# Fitting a minibinder to a Pseudomonas type III secretion protein

This site on a type III secretion protein from Pseudomonas poses a problem of mixed chemistry. A helix presents leucine, alanine and tryptophan beside glutamine and arginine, and a proline-rich loop lies nearby. A binder has to cover the nonpolar surfaces while leaving polar groups access to water or a partner.

Target sequence: MSEHLGWAQWWARPWRSAHDDWRTLGDPVINALCLIDAPVNCTVEGITPGLPPAPHPTLLKLALASASELDFVLDLLDSICRPQTTTALQEDHYLWCKRIAKALPPQTLLPADDPLQLLRAWVEPPVWQRLRLRFCFARVLELERSHRPYAGDASRLDTLWQAVVWRMTTRASTRLVPAPHAMDN

The starting design is a 71-residue minibinder that meets the site with two helices: GKKKKRSKKKFLEKIFDVFFIRYEFFKERVESSEKSSGASSEEKKAIKKIFSKFEKKFIKFLKFAFKLRSA

The two are predicted to dock like this:
């Protein structure tokens, strides 16, 4: 399937890939949309209708990423923002995250806040309205109650996301199956 | 001016909506024909051919629309 078509399908019906707890705990409108597979052009409160924007190449990969790839991205972001915290990441990923954290200005990172705020700060509101559905409802709800503007540099934030998504696409699993040749030290 | 730019954006949005509605309609017809015991092999092939032609047109429109917004 063309990436452009996948982007358009995701943009038009983002609830199709919603995290499971949006159906049980989330916004009743989103739950209803998931249940009836709502038709195109349905005006949904909280989702701004309109033409999909031209997809940023990095953002396109996130929009079409699997649930496990997004979990890995969140693990990477958490490790980058809090390098002293215990992590489930393999050592090579952990060390990579430390290098990324050292390479970025401190105001780019959010050590005291949910690192998912880095995604919210990076994308435009209509994109966030659709991407947030990929994450746990309670986590998104708590994040959205905090209205702190992002104080970091937008170009540095773009650099962070390019690096994290590159790592996601080149190394998708954090702990399920190590590469067979990883033991050939 | 600005009014012409907003009119072109609204026009492209309407075209996108029409393309997407038709794409989803044809996709559902393909899926329906594959489940139907009454549809002949020739009918299933014809429906898939229509869908494939439309899918190509939609992709072409998306590429055009994205280039206009990226300029």
């Amino acid at each position: 399937m063309s990436e452009h078509l996948g982007w358009a399908q995701w943009w038009a019906r983002p609830w199709r890939s919603a995290h499971d707890d949006w159906r049980t705990l989330g916004d009743p409108v989103i739950n209803a949309l998931c249940l009836i597979d709502a038709p195109v052009n349905c005006t949904v409160e909280g989702i701004t209708p309109g033409l999909p924007p031209a997809p940023h190449p990095t953002l396109l990969k996130l929009a079409l990423a699997s649930a496990s790839e997004l979990d890995f991205v969140l693990d990477l972001l958490d490790s980058i923002c809090r390098p002293q915290t215990t992590t489930a990441l393999q050592e090579d990923h952990y060390l990579w995250c430390k290098r990324i954290a050292k390479a970025l200005p401190p105001q780019t990172l959010l050590p005291a806040d949910d690192p998912l705020q880095l995604l919210r700060a990076w994308v435009e509101p209509p994109v966030w309205q659709r991407l947030r559905l990929r994450f746990c409802f309670a986590r998104v709800l708590e994040l959205e109650r905090s209205h702190r503007p992002y104080a970091g540099d937008a170009s540095r934030l773009d650099t962070l996301w390019q690096a994290v998504v590159w790592r996601m696409t080149t190394r998708a699993s954090t702990r399920l199956v190590p590469a067979p040749h990883a033991m050939d030290n | 001016g600005k009014k012409k730019k907003r009119s072109k954006k609204k026009f492209l949005e309407k075209i996108f909506d029409v393309f997407f509605i038709r794409y989803e309609f044809f996709k559902e017809r393909v899926e329906s024909s594959e489940k139907s015991s009454g549809a002949s092999s020739e009918e299933k092939k014809a429906i898939k051919k229509i869908f494939s032609k439309f899918e190509k047109k939609f992709i072409k429109f998306l590429k055009f629309a994205f280039k206009l917004r990226s300029a």

All structures and binding effects described here are computed, and only experiments could confirm them. Each mutant is made from the running best, initially the starting design, and compared with it. Residues belong to the binder unless they are labelled as the target's.

## Helix 2 along the target's helix and proline loop

The change E55->D shortens a glutamate that rests against target L5. Versus the running best, this mutant is predicted to be a much weaker binder. It has no reliable modelled pose. Since the charge is unchanged, the missing methylene or aspartate's lower helix propensity may be responsible.

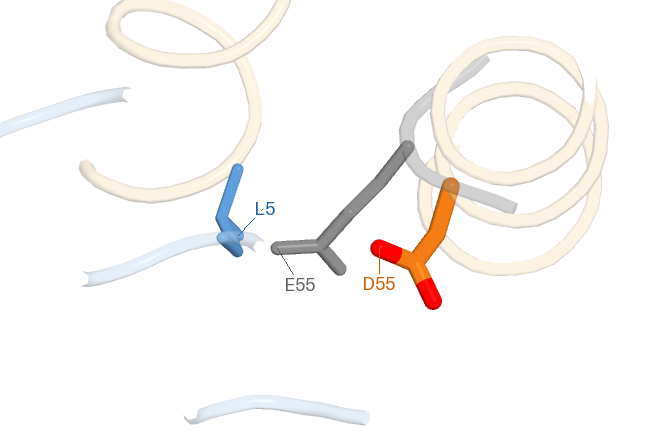
E55->D beside target L5, with the old side chain in gray, the new one in orange and the target in blue. Only one of the repeated predictions is pictured each time, with dashes for its possible hydrogen bonds; only those that persist from model to model count as bonds in the text.

L62->S puts a small polar residue in place of a leucine that touches target H4, L5 and A8. The computed verdict is a large loss. The mutant cannot be placed on the target with confidence, but serine presumably leaves the leucine's nonpolar patch uncovered.

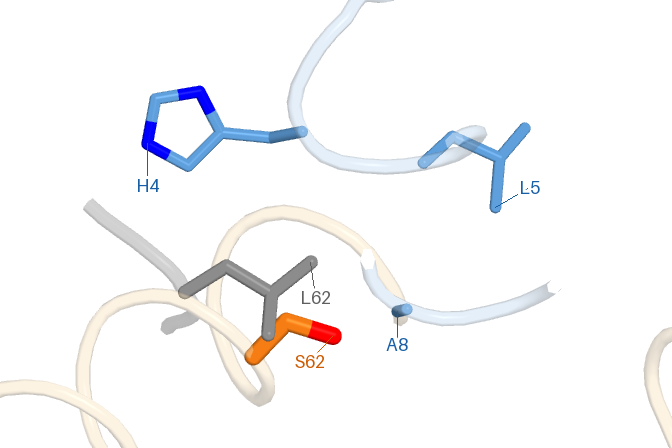
L62->S with target H4, L5 and A8.

F66->E replaces a ring nestled among target H4, W7 and the loop from P52 to P55. With this change, the modelled association deteriorates. Where the glutamate would sit is uncertain, though a charge is probably costly to bury among tryptophan and proline rings.

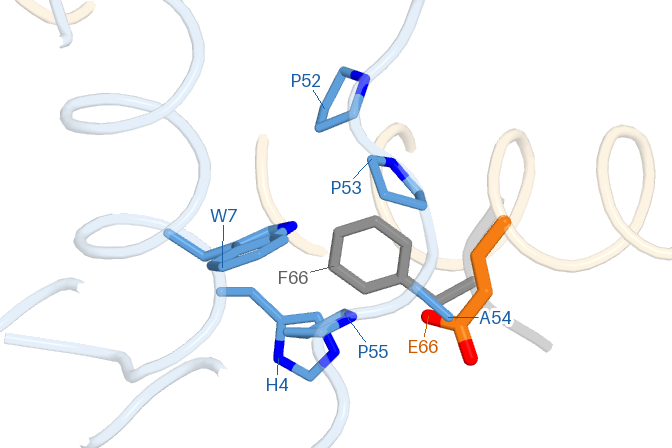
F66->E among target H4, W7 and P52 to P55.

## The nonpolar faces of both helices

F16->I/F58->R replaces two rings: F16 on helix 1 meets target A8, L51 and P52, and F58 on helix 2 meets target L5. If tested, the pair is expected to come out far behind the running best. No dependable pose emerges. Either the branched isoleucine or a charge beside target L5 could be at fault.

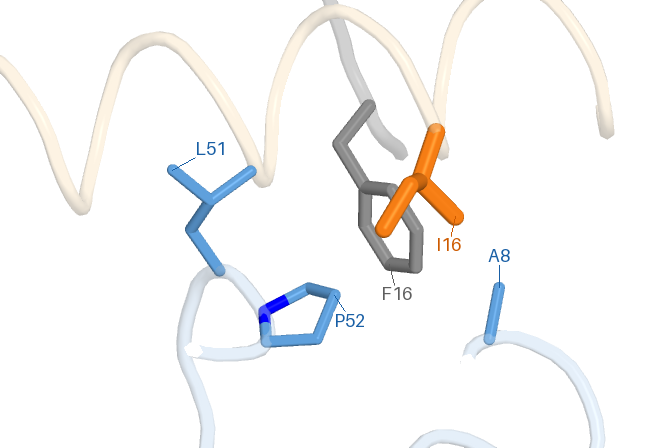
F16->I, overlaid on the earlier design's pose, with target A8, L51 and P52.

F66->L/R69->K alters the ring between target W7 and the proline loop, along with an arginine lying against target P53. Against the running best, it is predicted to lose heavily on binding. Its placement is unresolved. Both changes preserve chemical class, which suggests that shape matters at one or both positions.

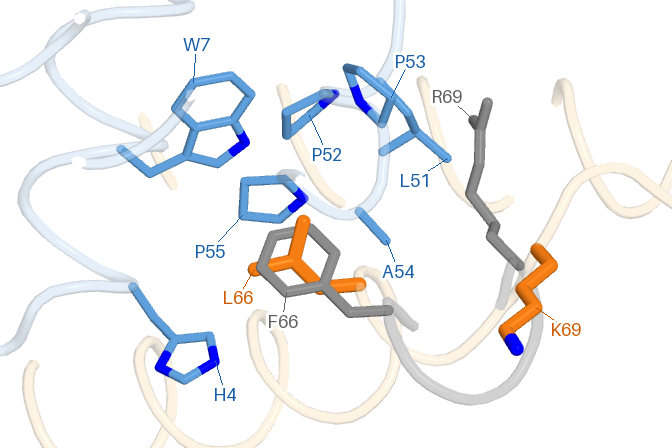
F66->L/R69->K with target H4, W7 and L51 to P55.

L62->N/F66->Y adds polar groups at neighboring positions, where the leucine covers target H4, L5 and A8 and the phenylalanine reaches from target H4 and W7 to the loop. The mutant is probably a far weaker binder than the running best, by prediction. No trustworthy contacts are available, but burying an amide or a hydroxyl without a partner could explain the loss.

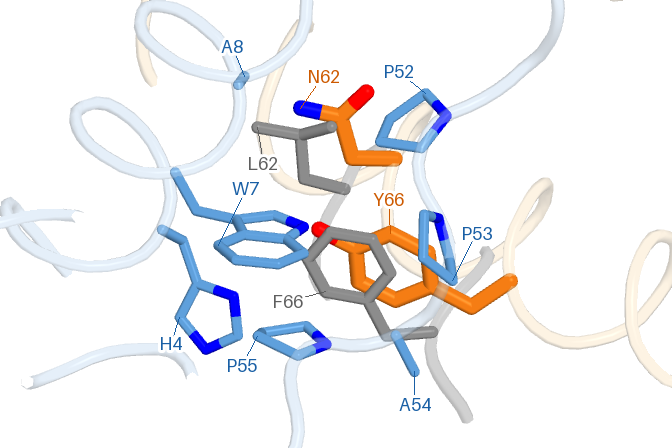
L62->N/F66->Y with target H4, W7, A8 and P52 to P55.

F20->I/L62->Q exchanges a ring touching target Q9 and A12, and again the leucine over target H4, L5 and A8. The predicted verdict is a loss. The binding arrangement is unclear. Every polar replacement of L62 has now accompanied a setback, so glutamine is a plausible cause, although isoleucine may contribute.

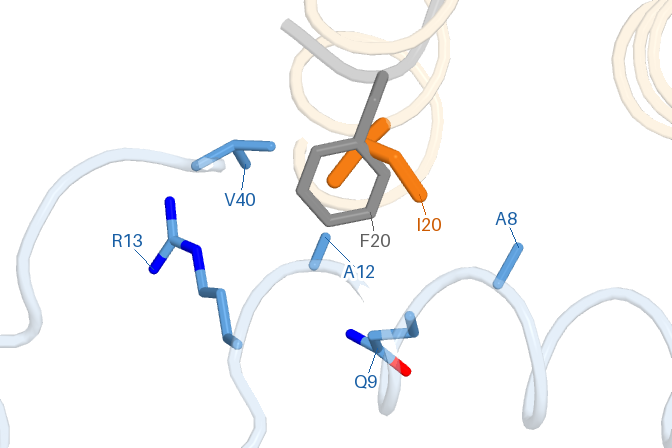
F20->I with target A8, Q9, A12, R13 and V40.

## The rim beside the target's proline loop

L12->M/R69->Q changes a leucine that only grazes target L51 and the arginine against target P53. With this pair, the computed association improves, and the mutant becomes the running best. M12 still just brushes target L51, while Q69 forms a hydrogen bond to the backbone of target P52. Proline has no backbone NH, but its carbonyl can accept a bond from an amide. That is a plausible source of the gain, though neither change is tested alone.

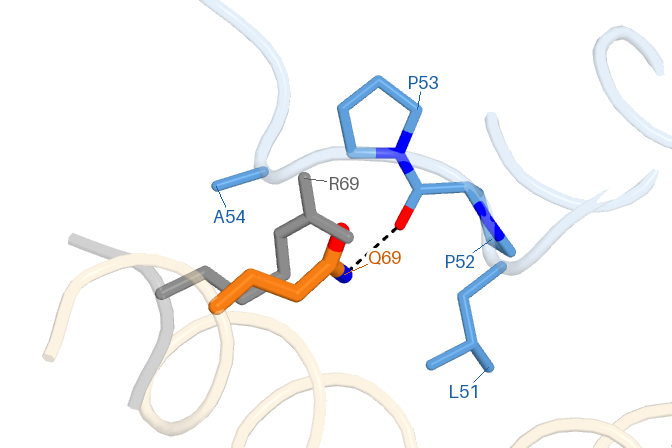
R69->Q beside target L51, P52, P53 and A54.

## The aromatic side chains of the interface

M12->Q/F20->Y alters the methionine at the edge of target L51 and the ring that, in the running best, contacts target Q9, A12, R13 and V40. In a test, this mutant would be expected to trail the running best. Q12 stays marginal, while Y20 trades target V40 for P39 and hydrogen-bonds to target R13. Q69 gains packing and a backbone hydrogen bond at target A54, but K27 comes close to the like charge of target R16. That repulsion, or the cost of stripping water from polar groups, may outweigh the new bonds.

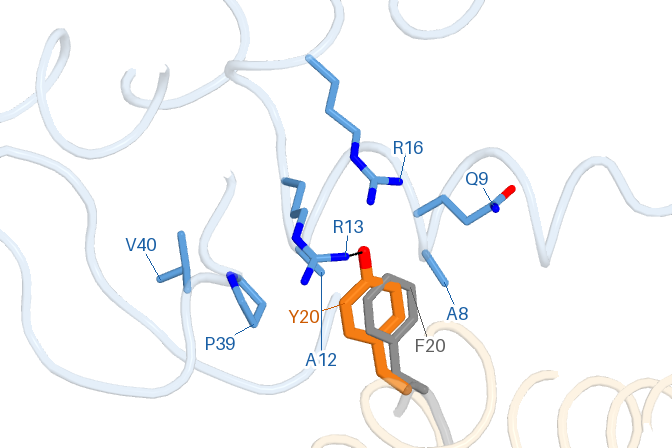
F20->Y with target A8, Q9, A12, R13, R16, P39 and V40.

F16->L trims a side chain that spans target A8 and A12 on the helix and target L51 and P52 on the loop. Against the running best, it likely loses on predicted binding. L16 keeps only the loop contacts. F20 picks up target A8 but leaves target R13, E24 loses its hydrogen bond to target Q9, and L62 parts from target H4. Leucine seems too short to bridge helix and loop.

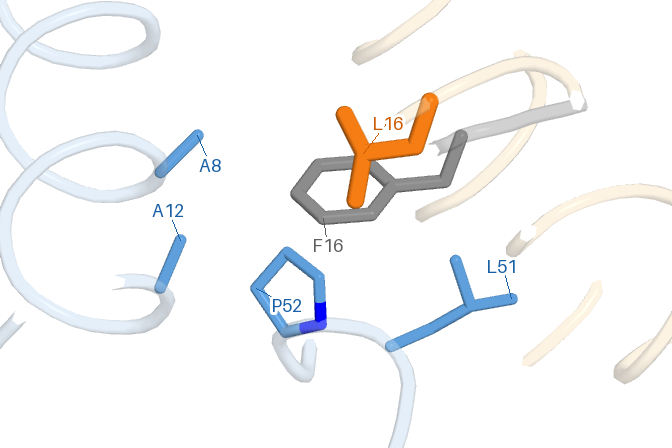
F16->L with target A8, A12, L51 and P52.

F66->M substitutes a flexible chain for the ring held among target H4, W7 and P52 to P55. Versus the running best, this mutant is computed to be much the weaker binder. It finds no convincing pose. Methionine is also nonpolar, so this spot probably depends on the ring's flat, rigid shape.

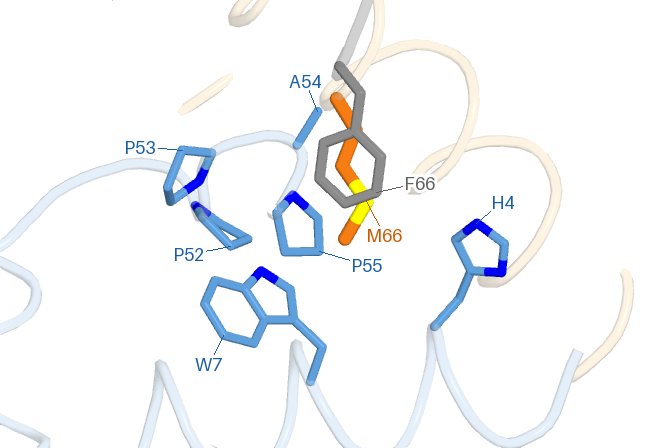
F66->M among target H4, W7 and P52 to P55.

F20->L puts a smaller nonpolar residue where the ring meets target Q9, A12, R13 and V40. The computed verdict is a gain, and the change is carried forward. Of those partners, L20 retains target Q9. Q69 adds contact with target L51, and E24 loses its hydrogen bond to target Q9. These contacts do not explain the improvement, although leucine's strong helix propensity might help.

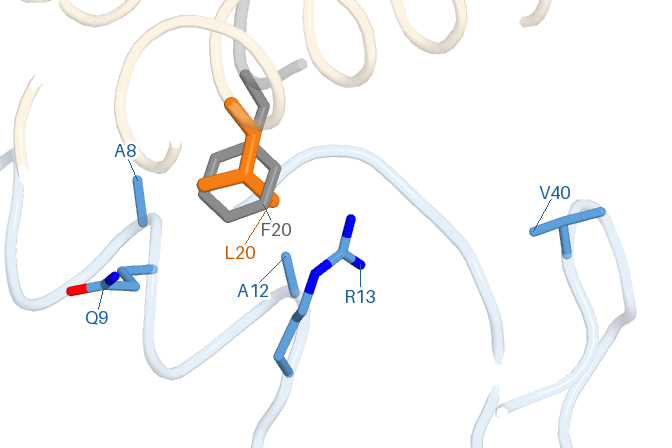
F20->L with target A8, Q9, A12, R13 and V40.

K9->I/F16->Y replaces a lysine with no lasting target contact and adds a hydroxyl to the ring spanning target A8, A12, L51 and P52. With both changes, the predicted association improves, making this the running best. I9 only skims target L51. Y16 hydrogen-bonds to the backbone of target A8 and lies against target W11, A12, L51 and P52. L20 gains target A12, while E24 recovers its bond to target Q9 and gives up a salt bridge to target R13. Tyrosine plausibly preserves the aromatic bridge and adds a polar anchor, but I9 may share the credit.

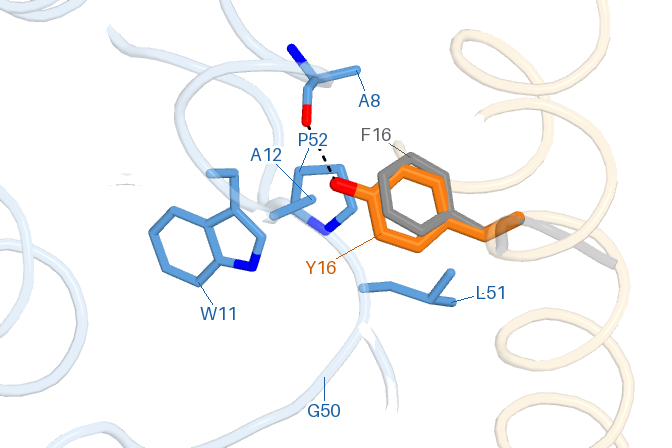
F16->Y with target A8, W11, A12, G50, L51 and P52.

## The polar edge around target Q9

Y23->D swaps a ring resting on target Q9 for a short acid. If tested, it is predicted to finish far behind the running best. D23 hydrogen-bonds to target Q9, but E24 loses its own bond to that residue, L20 loses a contact with target V40, and L62 leaves target H4. The new bond apparently cannot repay the lost packing.

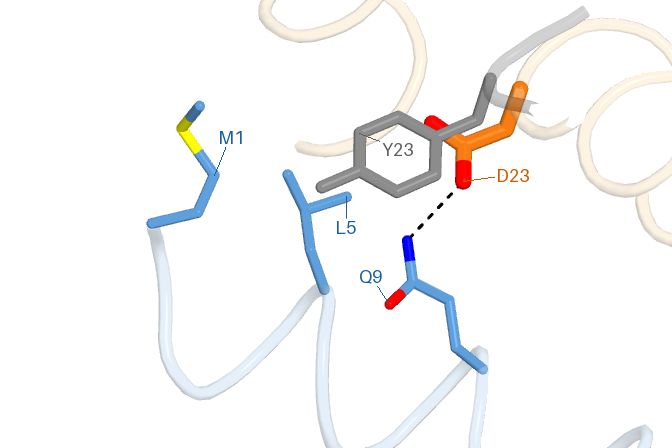
Y23->D with target M1, L5 and Q9.

E24->N/E55->D shortens two glutamates: E24 hydrogen-bonds to target Q9 and forms a salt bridge with target R16, and E55 leans on target L5. Against the running best, the pair loses by a wide margin on modelled binding. N24 scarcely reaches target R13, R16 and D37, D55 still touches target L5, and L20 loses target V40. Removing the salt bridge probably hurts, but E55->D was already a large loss alone, so the cost of N24 is uncertain.

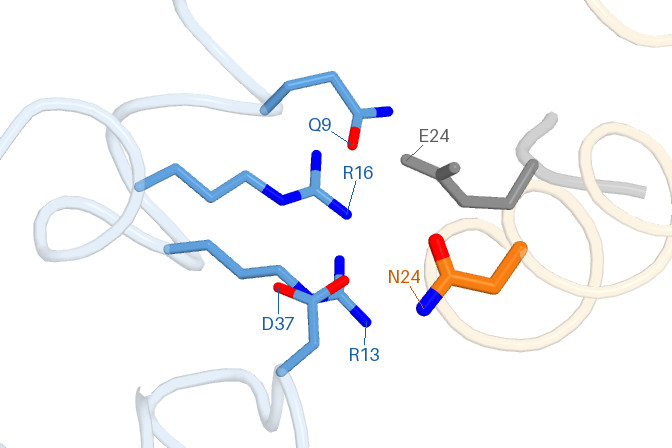
E24->N with target Q9, R13, R16 and D37.

## The whole interface

The best design overall carries K9->I/L12->M/F16->Y/F20->L/R69->Q. It is predicted to bind far better than the starting design, and its interface is modelled with confidence.

Final sequence: GKKKKRSKIKFMEKIYDVFLIRYEFFKERVESSEKSSGASSEEKKAIKKIFSKFEKKFIKFLKFAFKLQSA

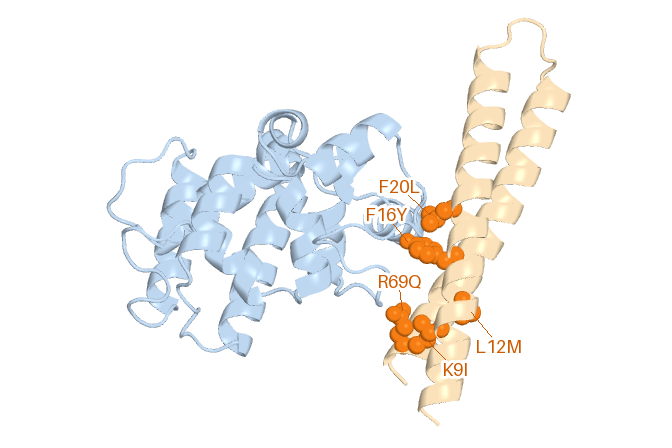
The final complex, with the target in pale blue, the binder in pale orange and the side chains that differ from the start as orange spheres.

The predictions favor two aromatic rings that each join the target's helix to its proline loop: phenylalanine at binder position 66, and a ring at 16, where tyrosine can also bond to the target backbone. Along the target's helix, they favor leucine at binder positions 20 and 62, tyrosine at 23 and glutamate at 55.

Support is less direct for F58 against target L5, for E24 opposite target R16, for Q69 at the loop backbone and for the nonpolar I9 and M12, because these positions change only in pairs.

The predictions argue against polar residues at 62, nonaromatic replacements at 16 or 66, and aspartate at 23 or 55. They favor a new hydrogen bond mainly where it reaches the target's backbone while the surrounding nonpolar packing stays in place.